# Changes to a nanobody designed against ComEC/Rec2

The target is the DNA internalization-related competence protein ComEC/Rec2 from Gammaproteobacteria.

Target sequence: MLSSAPLQLAAYNATQCYAGYSWEWDQVRFQFLSPPKPMFQNENNNSCVLRISTSESSILLTGDIERAAENYLVQNASENLLSDILIAPHHGSKTSSSMSFLAQVNPQLILIPADAPNRFGFPHAEVIDRYKVISAHYLITGETGAISIKLANTKIQLESYRN

Starting nanobody (VHH), numbered sequentially rather than by an antibody scheme: QVQLVESGGGVVQPGRSLRLSCAASGFTGRIYRMGWYRQAPGKQRELVARIGNLFGLTNYADSVKGRFTISRDNSKNTMYLQMNSLKPEDTAVYYCAAVIADPSGRASLHWGQGTQVTVSS

Predicted complex (target, then binder):
Amino acid sequence: MLSSAPLQLAAYNATQCYAGYSWEWDQVRFQFLSPPKPMFQNENNNSCVLRISTSESSILLTGDIERAAENYLVQNASENLLSDILIAPHHGSKTSSSMSFLAQVNPQLILIPADAPNRFGFPHAEVIDRYKVISAHYLITGETGAISIKLANTKIQLESYRN
Amino acid sequence: QVQLVESGGGVVQPGRSLRLSCAASGFTGRIYRMGWYRQAPGKQRELVARIGNLFGLTNYADSVKGRFTISRDNSKNTMYLQMNSLKPEDTAVYYCAAVIADPSGRASLHWGQGTQVTVSS
Repeated sequence: MLSSAPLQLAAYNATQCYAGYSWEWDQVRFQFLSPPKPMFQNENNNSCVLRISTSESSILLTGDIERAAENYLVQNASENLLSDILIAPHHGSKTSSSMSFLAQVNPQLILIPADAPNRFGFPHAEVIDRYKVISAHYLITGETGAISIKLANTKIQLESYRN
Repeated sequence: QVQLVESGGGVVQPGRSLRLSCAASGFTGRIYRMGWYRQAPGKQRELVARIGNLFGLTNYADSVKGRFTISRDNSKNTMYLQMNSLKPEDTAVYYCAAVIADPSGRASLHWGQGTQVTVSS
């Protein structure tokens, strides 16, 4: 989904994905916001939550987090949640994307990584309704094809790959 | 110290147009999003139109779609609302709002003092 050559840490070292770990590379800041120590009991909530930012743009990667991790983020990382682009947690599942979390992230664009068709019916209609309440735009990757996000000159560029 | 100054309000007849402006100053960081809200007497404040930093994405209330157009001049930190085909139900105080963000992801919401728009025959 979202990929850049320097973003290899989540695949190889889960201990580096804990809240509080951050680094910079080429004026891009990377900051893990979740999971906390101790971790949640539900494995989905232990997805790595990574905020990627420059002086002019930001993206929040959420994996499959659900309400517990969202509540944690709202309570403990509120000053770091604002992000231009939100990758929809849990593929747009109704177990995620609470109003308090969406309001705190306040995204302008939500990317929903869901196949078309998929057996789970993602994204759920009630989640889409919540996006409309916060006036966020959204794109579903199963409908647009794969989306590449590039950070160029501190700005975000989107490219769609559908042949 | 963040200041949002609205202008362009007034009294007009139904069917006429007005253009509102909102100039932002006194902030550090970036303007994440700006918008127009309105409040009629005895009513709750409602979103009219919003424009964001990312690709200039806009949102409009259903009641104004096709009649109102929001735009922004980033060089002047100024947002505009072109209001065409005005109706009596558009009568309200119109407020400029802006979300100002710093690089760490902290955000603050700021409001202007409002400008009156009155549409009456």

Every structure and binding outcome here is computed, with no experimental measurement behind it.

## 1. p.Thr58Asn

With p.Thr58Asn in place, predicted binding is far weaker than for the parent, here the starting design. In CDR2, Thr58 hydrogen-bonds through its backbone to target His137, whereas the candidate cannot be placed reliably on the target. Asparagine has the same backbone, so this contact does not explain the loss.

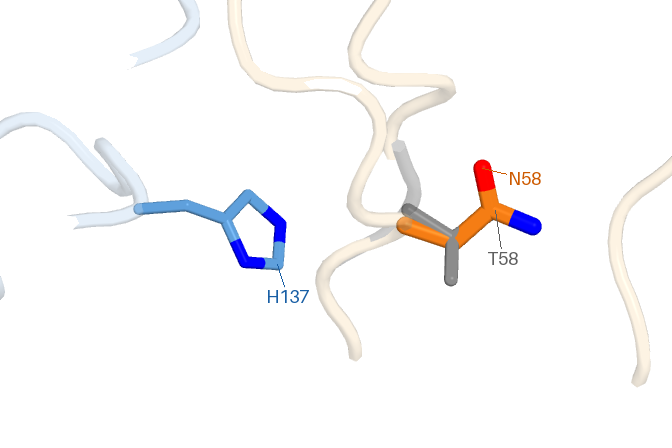
The p.Thr58Asn candidate laid onto the parent's pose near target His137, with the old side chain gray, the new one orange and the target blue. These views use one predicted model apiece and draw its polar contacts as dashes; only those that persist from model to model count as bonds in the text.

## 2. p.Asn53Phe/p.Leu57Val

After p.Asn53Phe/p.Leu57Val, both in CDR2, the computed affinity is lower. Binder Asn53 makes a backbone hydrogen bond to target Gln108, which Phe53 only grazes. Binder Leu57 rests against target Gln108 and His137, while the shorter valine reaches only His137. Binder Leu54 also loses its backbone bond to Gln108. A looser hold on that glutamine may contribute, but neither change can be blamed alone.

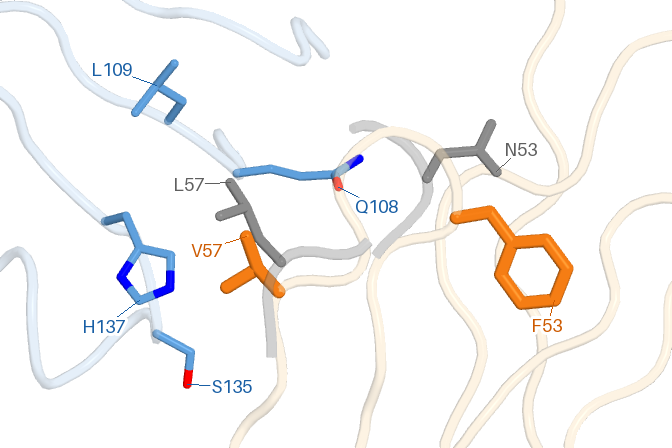
The p.Asn53Phe/p.Leu57Val changes with target Gln108, Leu109, Ser135 and His137.

## 3. p.Leu54Ile

The predicted verdict on p.Leu54Ile is essentially unchanged binding. In CDR2, Leu54 lies against target Asp84, Ile85, Gln108, Leu109 and Ile156, and its backbone bonds to Gln108. Isoleucine keeps only the Asp84 contact, so the contacts do not explain why it is tolerated. The parent keeps leucine.

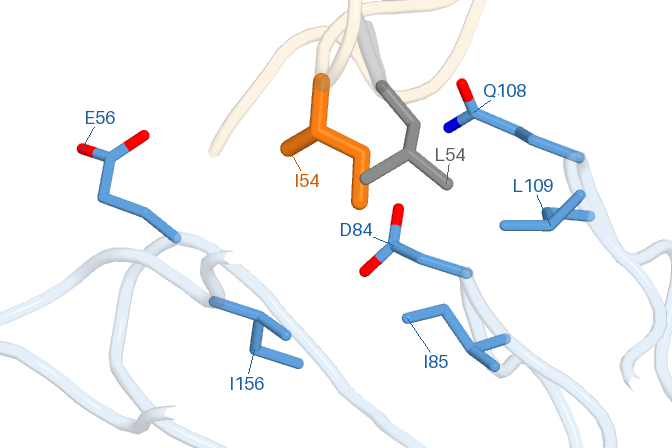
The p.Leu54Ile change with target Asp84, Ile85, Gln108, Leu109 and Ile156.

## 4. p.Arg33Tyr

For the p.Arg33Tyr candidate, the modelled interface binds better. In CDR1, Arg33 hydrogen-bonds to target Asn106 and the backbone of Pro107, whereas tyrosine only brushes Asn106. Elsewhere, binder Arg50 gains a bond to the backbone of target Ser135. The contacts offer no clear reason for the gain, though tyrosine may avoid the cost of partly burying a charge. This candidate becomes the parent.

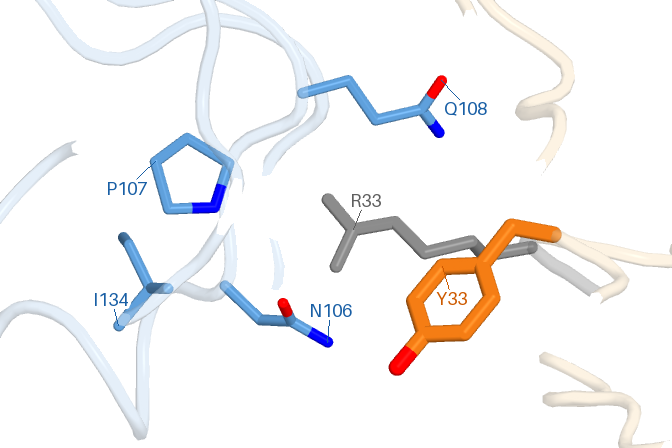
The p.Arg33Tyr change with target Asn106, Pro107, Gln108 and Ile134.

## 5. p.Tyr32Asn/p.Asn53Gln

Modelling p.Tyr32Asn/p.Asn53Gln suggests much poorer binding. In CDR1, Tyr32 lies across target Leu82, Asp84 and Gln108 and hydrogen-bonds to the backbones of Ser83 and Asn106. In CDR2, Asn53 bonds to target Gln108 in this parent. The candidate has no dependable binding position. Loss of the aromatic ring is a plausible cause, but the pair does not isolate it.

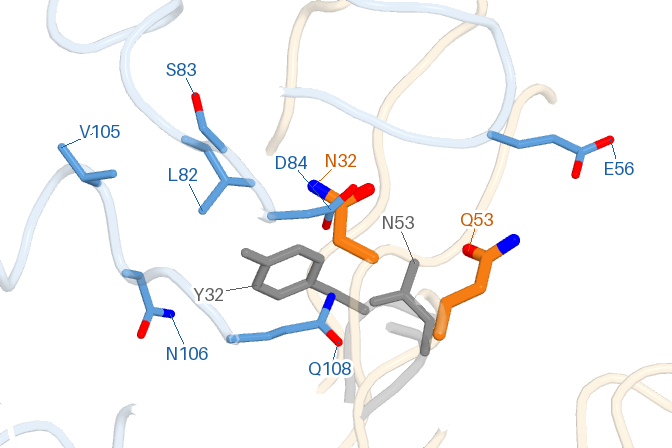
The p.Tyr32Asn/p.Asn53Gln changes with target Leu82, Ser83, Asp84, Asn106 and Gln108.

## 6. p.Arg30Ser

What p.Arg30Ser produces is far weaker predicted binding. In CDR1, Arg30 forms a salt bridge with target Asp84, lies against target Glu56 and bonds to its backbone. With serine, the nanobody's placement becomes uncertain. A short, neutral side chain probably cannot span or complement this acidic patch.

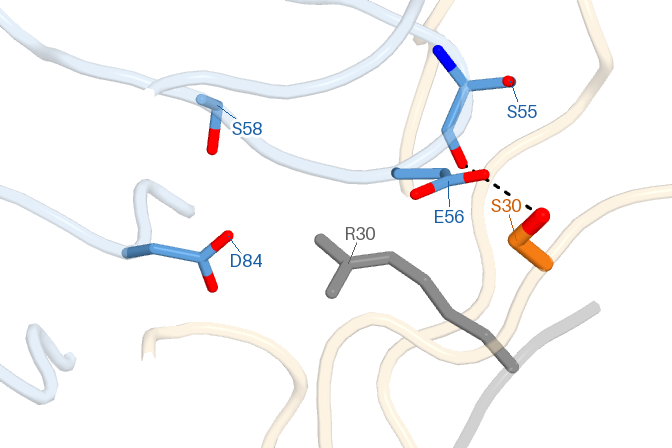
The p.Arg30Ser change with target Ser55, Glu56, Ser58 and Asp84.

## 7. p.Tyr32Lys

With p.Tyr32Lys in place, binding is expected to be much weaker than for the parent. Lysine trades the tyrosine's packing and hydrogen bonds for a salt bridge to target Asp84, while binder Arg30 loses its own bridge to that residue. The new charge pair seems merely to displace an existing one, leaving little to make up for the ring.

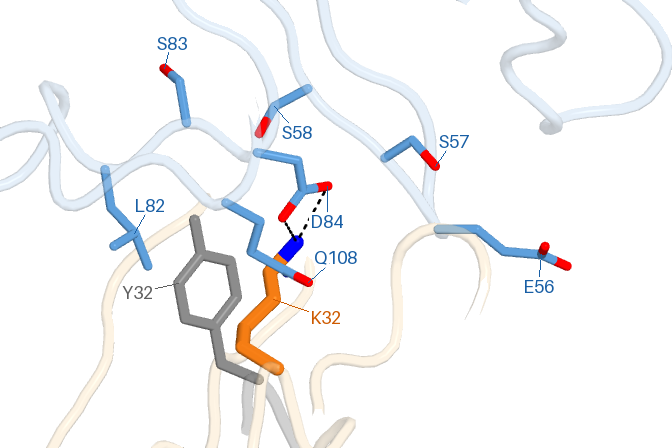
The p.Tyr32Lys change with target Glu56, Leu82, Ser83, Asp84 and Gln108.

## 8. p.Gly52Ala

After p.Gly52Ala, the predicted affinity is higher. In CDR2, Gly52 scarcely reaches target Gln108, whereas alanine packs against it. Binder Tyr32 gains a bond to the backbone of target Asp84, although both it and binder Asn53 lose hydrogen bonds to Gln108. The added methyl group may fill a small gap or steady the loop. Ala52 joins Tyr33 in the new parent.

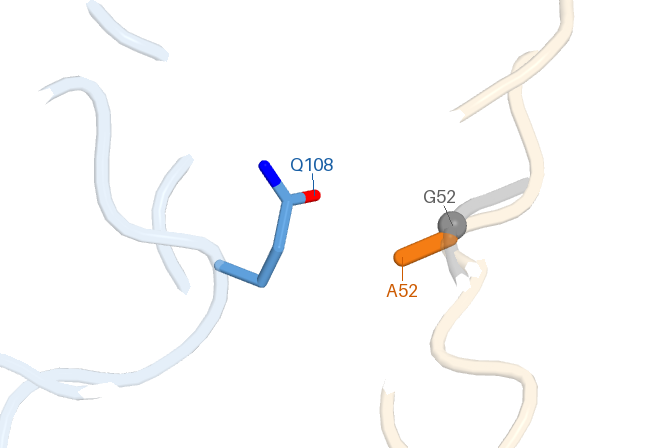
The p.Gly52Ala change with target Gln108.

## 9. p.Tyr32Lys

The computed verdict on p.Tyr32Lys, now alongside Ala52, is greatly reduced binding. The parent's Tyr32 packs against target Leu82, Ser83, Asp84 and Gln108 and bonds to the backbones of Ser83, Asp84 and Asn106. This time lysine yields no trustworthy pose. Its poor showing in both parents suggests that the site prefers a ring with a polar tip to a flexible cation.

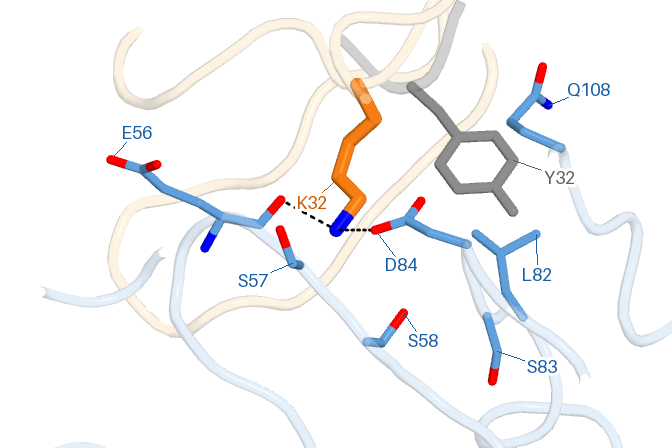
The p.Tyr32Lys change with target Glu56, Leu82, Ser83, Asp84 and Gln108.

## 10. p.Gly105Asn

For the p.Gly105Asn candidate, the interface is predicted to bind about as well as the parent's. In CDR3, Gly105 only skims the target. Asparagine bonds to target Arg51 and the backbones of Glu79 and Leu82, and packs against Leu82. However, binder Pro103 and Ser104 lose their backbone bonds to target Arg51 and Asn80, respectively. Gains and losses appear to cancel, and glycine stays.

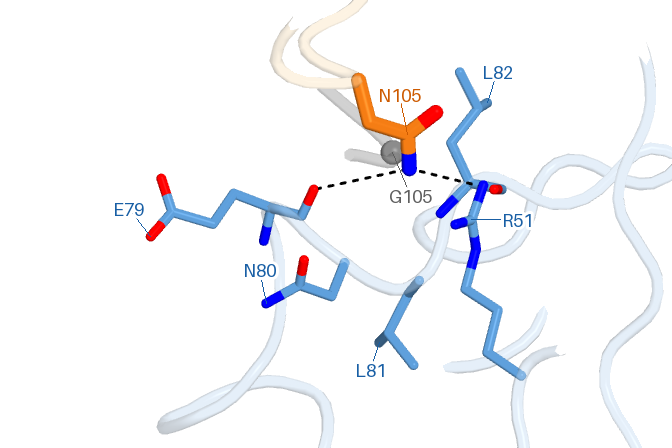
The p.Gly105Asn change with target Arg51, Glu79, Asn80, Leu81 and Leu82.

## 11. p.Arg50Leu/p.Asn59Asp

Modelling p.Arg50Leu/p.Asn59Asp, both in CDR2, suggests far poorer binding. The parent's Arg50 and Asn59 each hydrogen-bond to the backbone of target Ser135, and Arg50 also bonds to target Gln108. No reliable complex emerges for the candidate. Neither new side chain can donate a hydrogen bond to a backbone carbonyl, which may explain the result, though their separate effects are unknown.

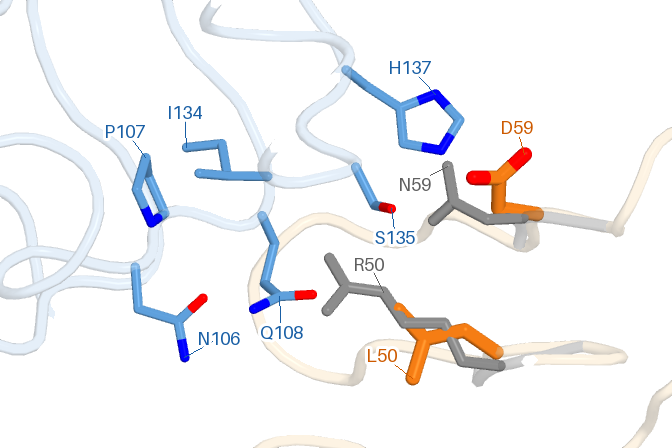
The p.Arg50Leu/p.Asn59Asp candidate laid onto the parent's pose, with target Gln108, Ile134, Ser135 and His137.

## 12. p.Asn53Ser/p.Leu109Asp

What p.Asn53Ser/p.Leu109Asp produces is tighter predicted binding. In this parent, binder Asn53 only grazes target Glu56, whereas serine hydrogen-bonds to target Gln108. Binder Tyr32 regains its backbone bond to that glutamine and Tyr33 now packs against it, although binder Leu57 no longer does. Binder Arg50 adds a bond to the backbone of target Ile134.

Binder position 109, in CDR3, makes no lasting target contact as either leucine or aspartate. Serine offers the more visible explanation, but an indirect effect of aspartate cannot be excluded. Both changes pass into the new parent.

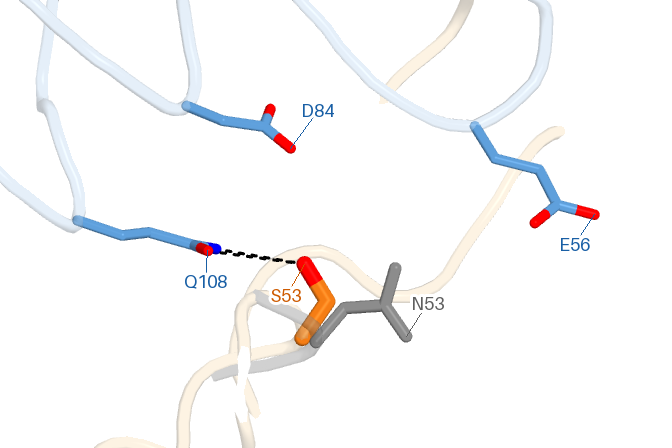
The p.Asn53Ser change with target Glu56, Asp84 and Gln108.

## 13. p.Arg106Lys

With p.Arg106Lys in place, computed binding is about the same as for the parent. At this CDR3 position, both residues pack against target Glu79, form a salt bridge with it and bond to it backbone to backbone. Either long, positive side chain seems sufficient. The parent retains arginine.

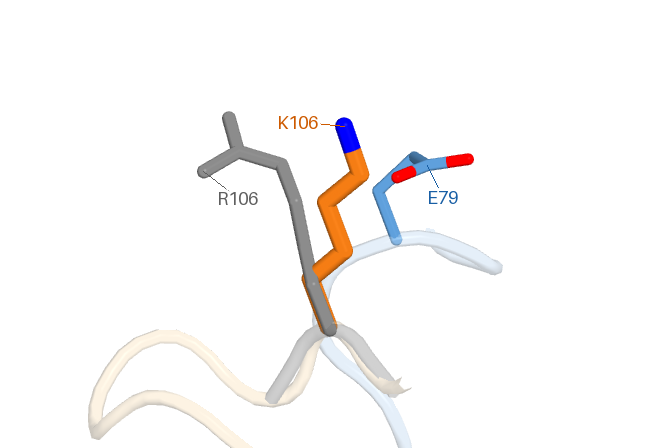
The p.Arg106Lys change with target Glu79.

## 14. p.Ala52Pro

After p.Ala52Pro, the modelled affinity is much lower. Proline still packs against target Gln108, but binder Tyr33 and Ser53 lose their contacts with it, and binder Leu54 leaves target Ile85. New contacts, including a bond from binder Asn59 to target His137, do not appear to compensate. Proline's constrained backbone may distort a loop that accommodates glycine or alanine.

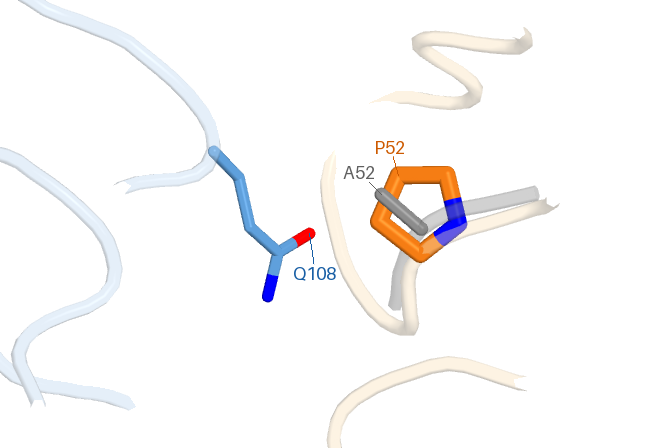
The p.Ala52Pro change with target Gln108.

## 15. p.Arg30Lys/p.Arg50Trp

The predicted verdict on p.Arg30Lys/p.Arg50Trp is sharply reduced binding. The parent's Arg30 engages target Glu56 and Asp84, and its Arg50 bonds to the backbones of target Ile134 and Ser135. The candidate cannot be positioned with confidence. Lysine keeps the charge but lacks arginine's broad hydrogen-bonding group, while tryptophan is bulky and neutral. Either change, or both, could be responsible.

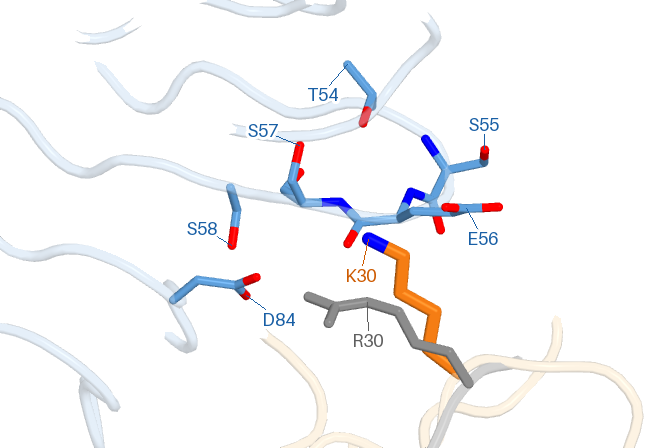
The p.Arg30Lys change, with the candidate laid onto the parent's pose, near target Ser55, Glu56, Ser57 and Asp84.

## 16. p.Arg30Ser

For p.Arg30Ser in the current parent, the modelled interface binds worse. Serine makes no persistent target contact, so the arginine's links to target Glu56 and Asp84 disappear. Binder Pro103 also loses its backbone bond to target Ser53. The penalty is milder than in candidate 6, perhaps because the rest of the interface now holds the nanobody in place better. Arg30 stays.

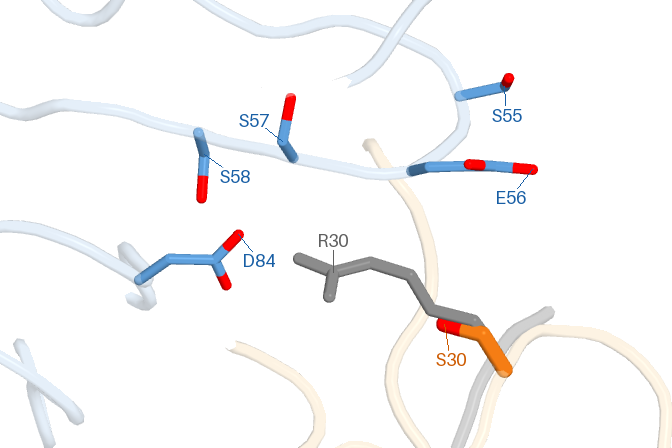
The p.Arg30Ser change with target Ser55, Glu56, Ser57, Ser58 and Asp84.

## The final design

The best design overall is candidate 12, which carries p.Arg33Tyr/p.Gly52Ala/p.Asn53Ser/p.Leu109Asp relative to the start. It is predicted to bind far better than the starting nanobody, and its interface is modelled with confidence.

Final sequence: QVQLVESGGGVVQPGRSLRLSCAASGFTGRIYYMGWYRQAPGKQRELVARIASLFGLTNYADSVKGRFTISRDNSKNTMYLQMNSLKPEDTAVYYCAAVIADPSGRASDHWGQGTQVTVSS

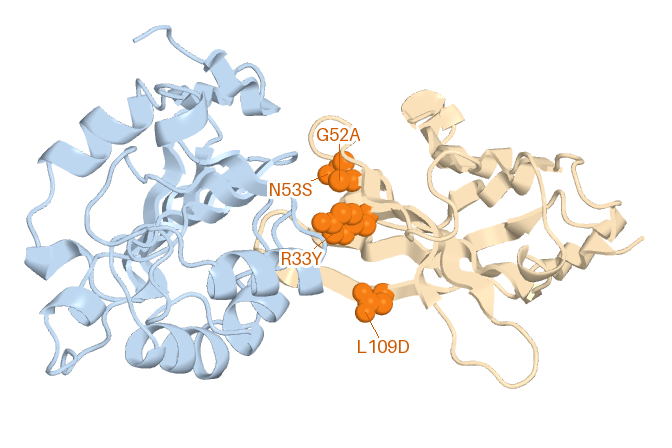
The whole final complex, with the target pale blue, the binder pale orange and the side chains that differ from the start as orange spheres.

## What this target wants from a binder

In CDR1, the predictions favor arginine at position 30, facing target Glu56 and Asp84, and tyrosine at position 32, where it combines packing with hydrogen bonds to the target backbone. Around target Gln108, they favor tyrosine at binder position 33, a small alanine at 52 and a short, polar serine at 53, although that serine is tested only together with binder Asp109.

Elsewhere in CDR2, the favored design keeps hydrophobic Leu54 and Phe55 against the patch formed by target Ile85, Leu109, Ile156 and Leu158. The binder's hydrogen-bond donors Arg50 and Asn59 face the target backbone around Ser135, and its Leu57 and Thr58 meet target His137. In CDR3, either arginine or lysine at position 106 pairs with target Glu79. Isoleucine at binder position 54 and asparagine at 105 are tolerated without predicted gain.

The predictions argue against serine at binder position 30, lysine at 32, proline at 52 and asparagine at 58. Replacing binder Arg50 also looks risky, though that evidence comes only from paired changes. An added salt bridge or hydrogen bond brings no predicted benefit in the candidates where it displaces a neighbor's bond to target Asp84 or Arg51.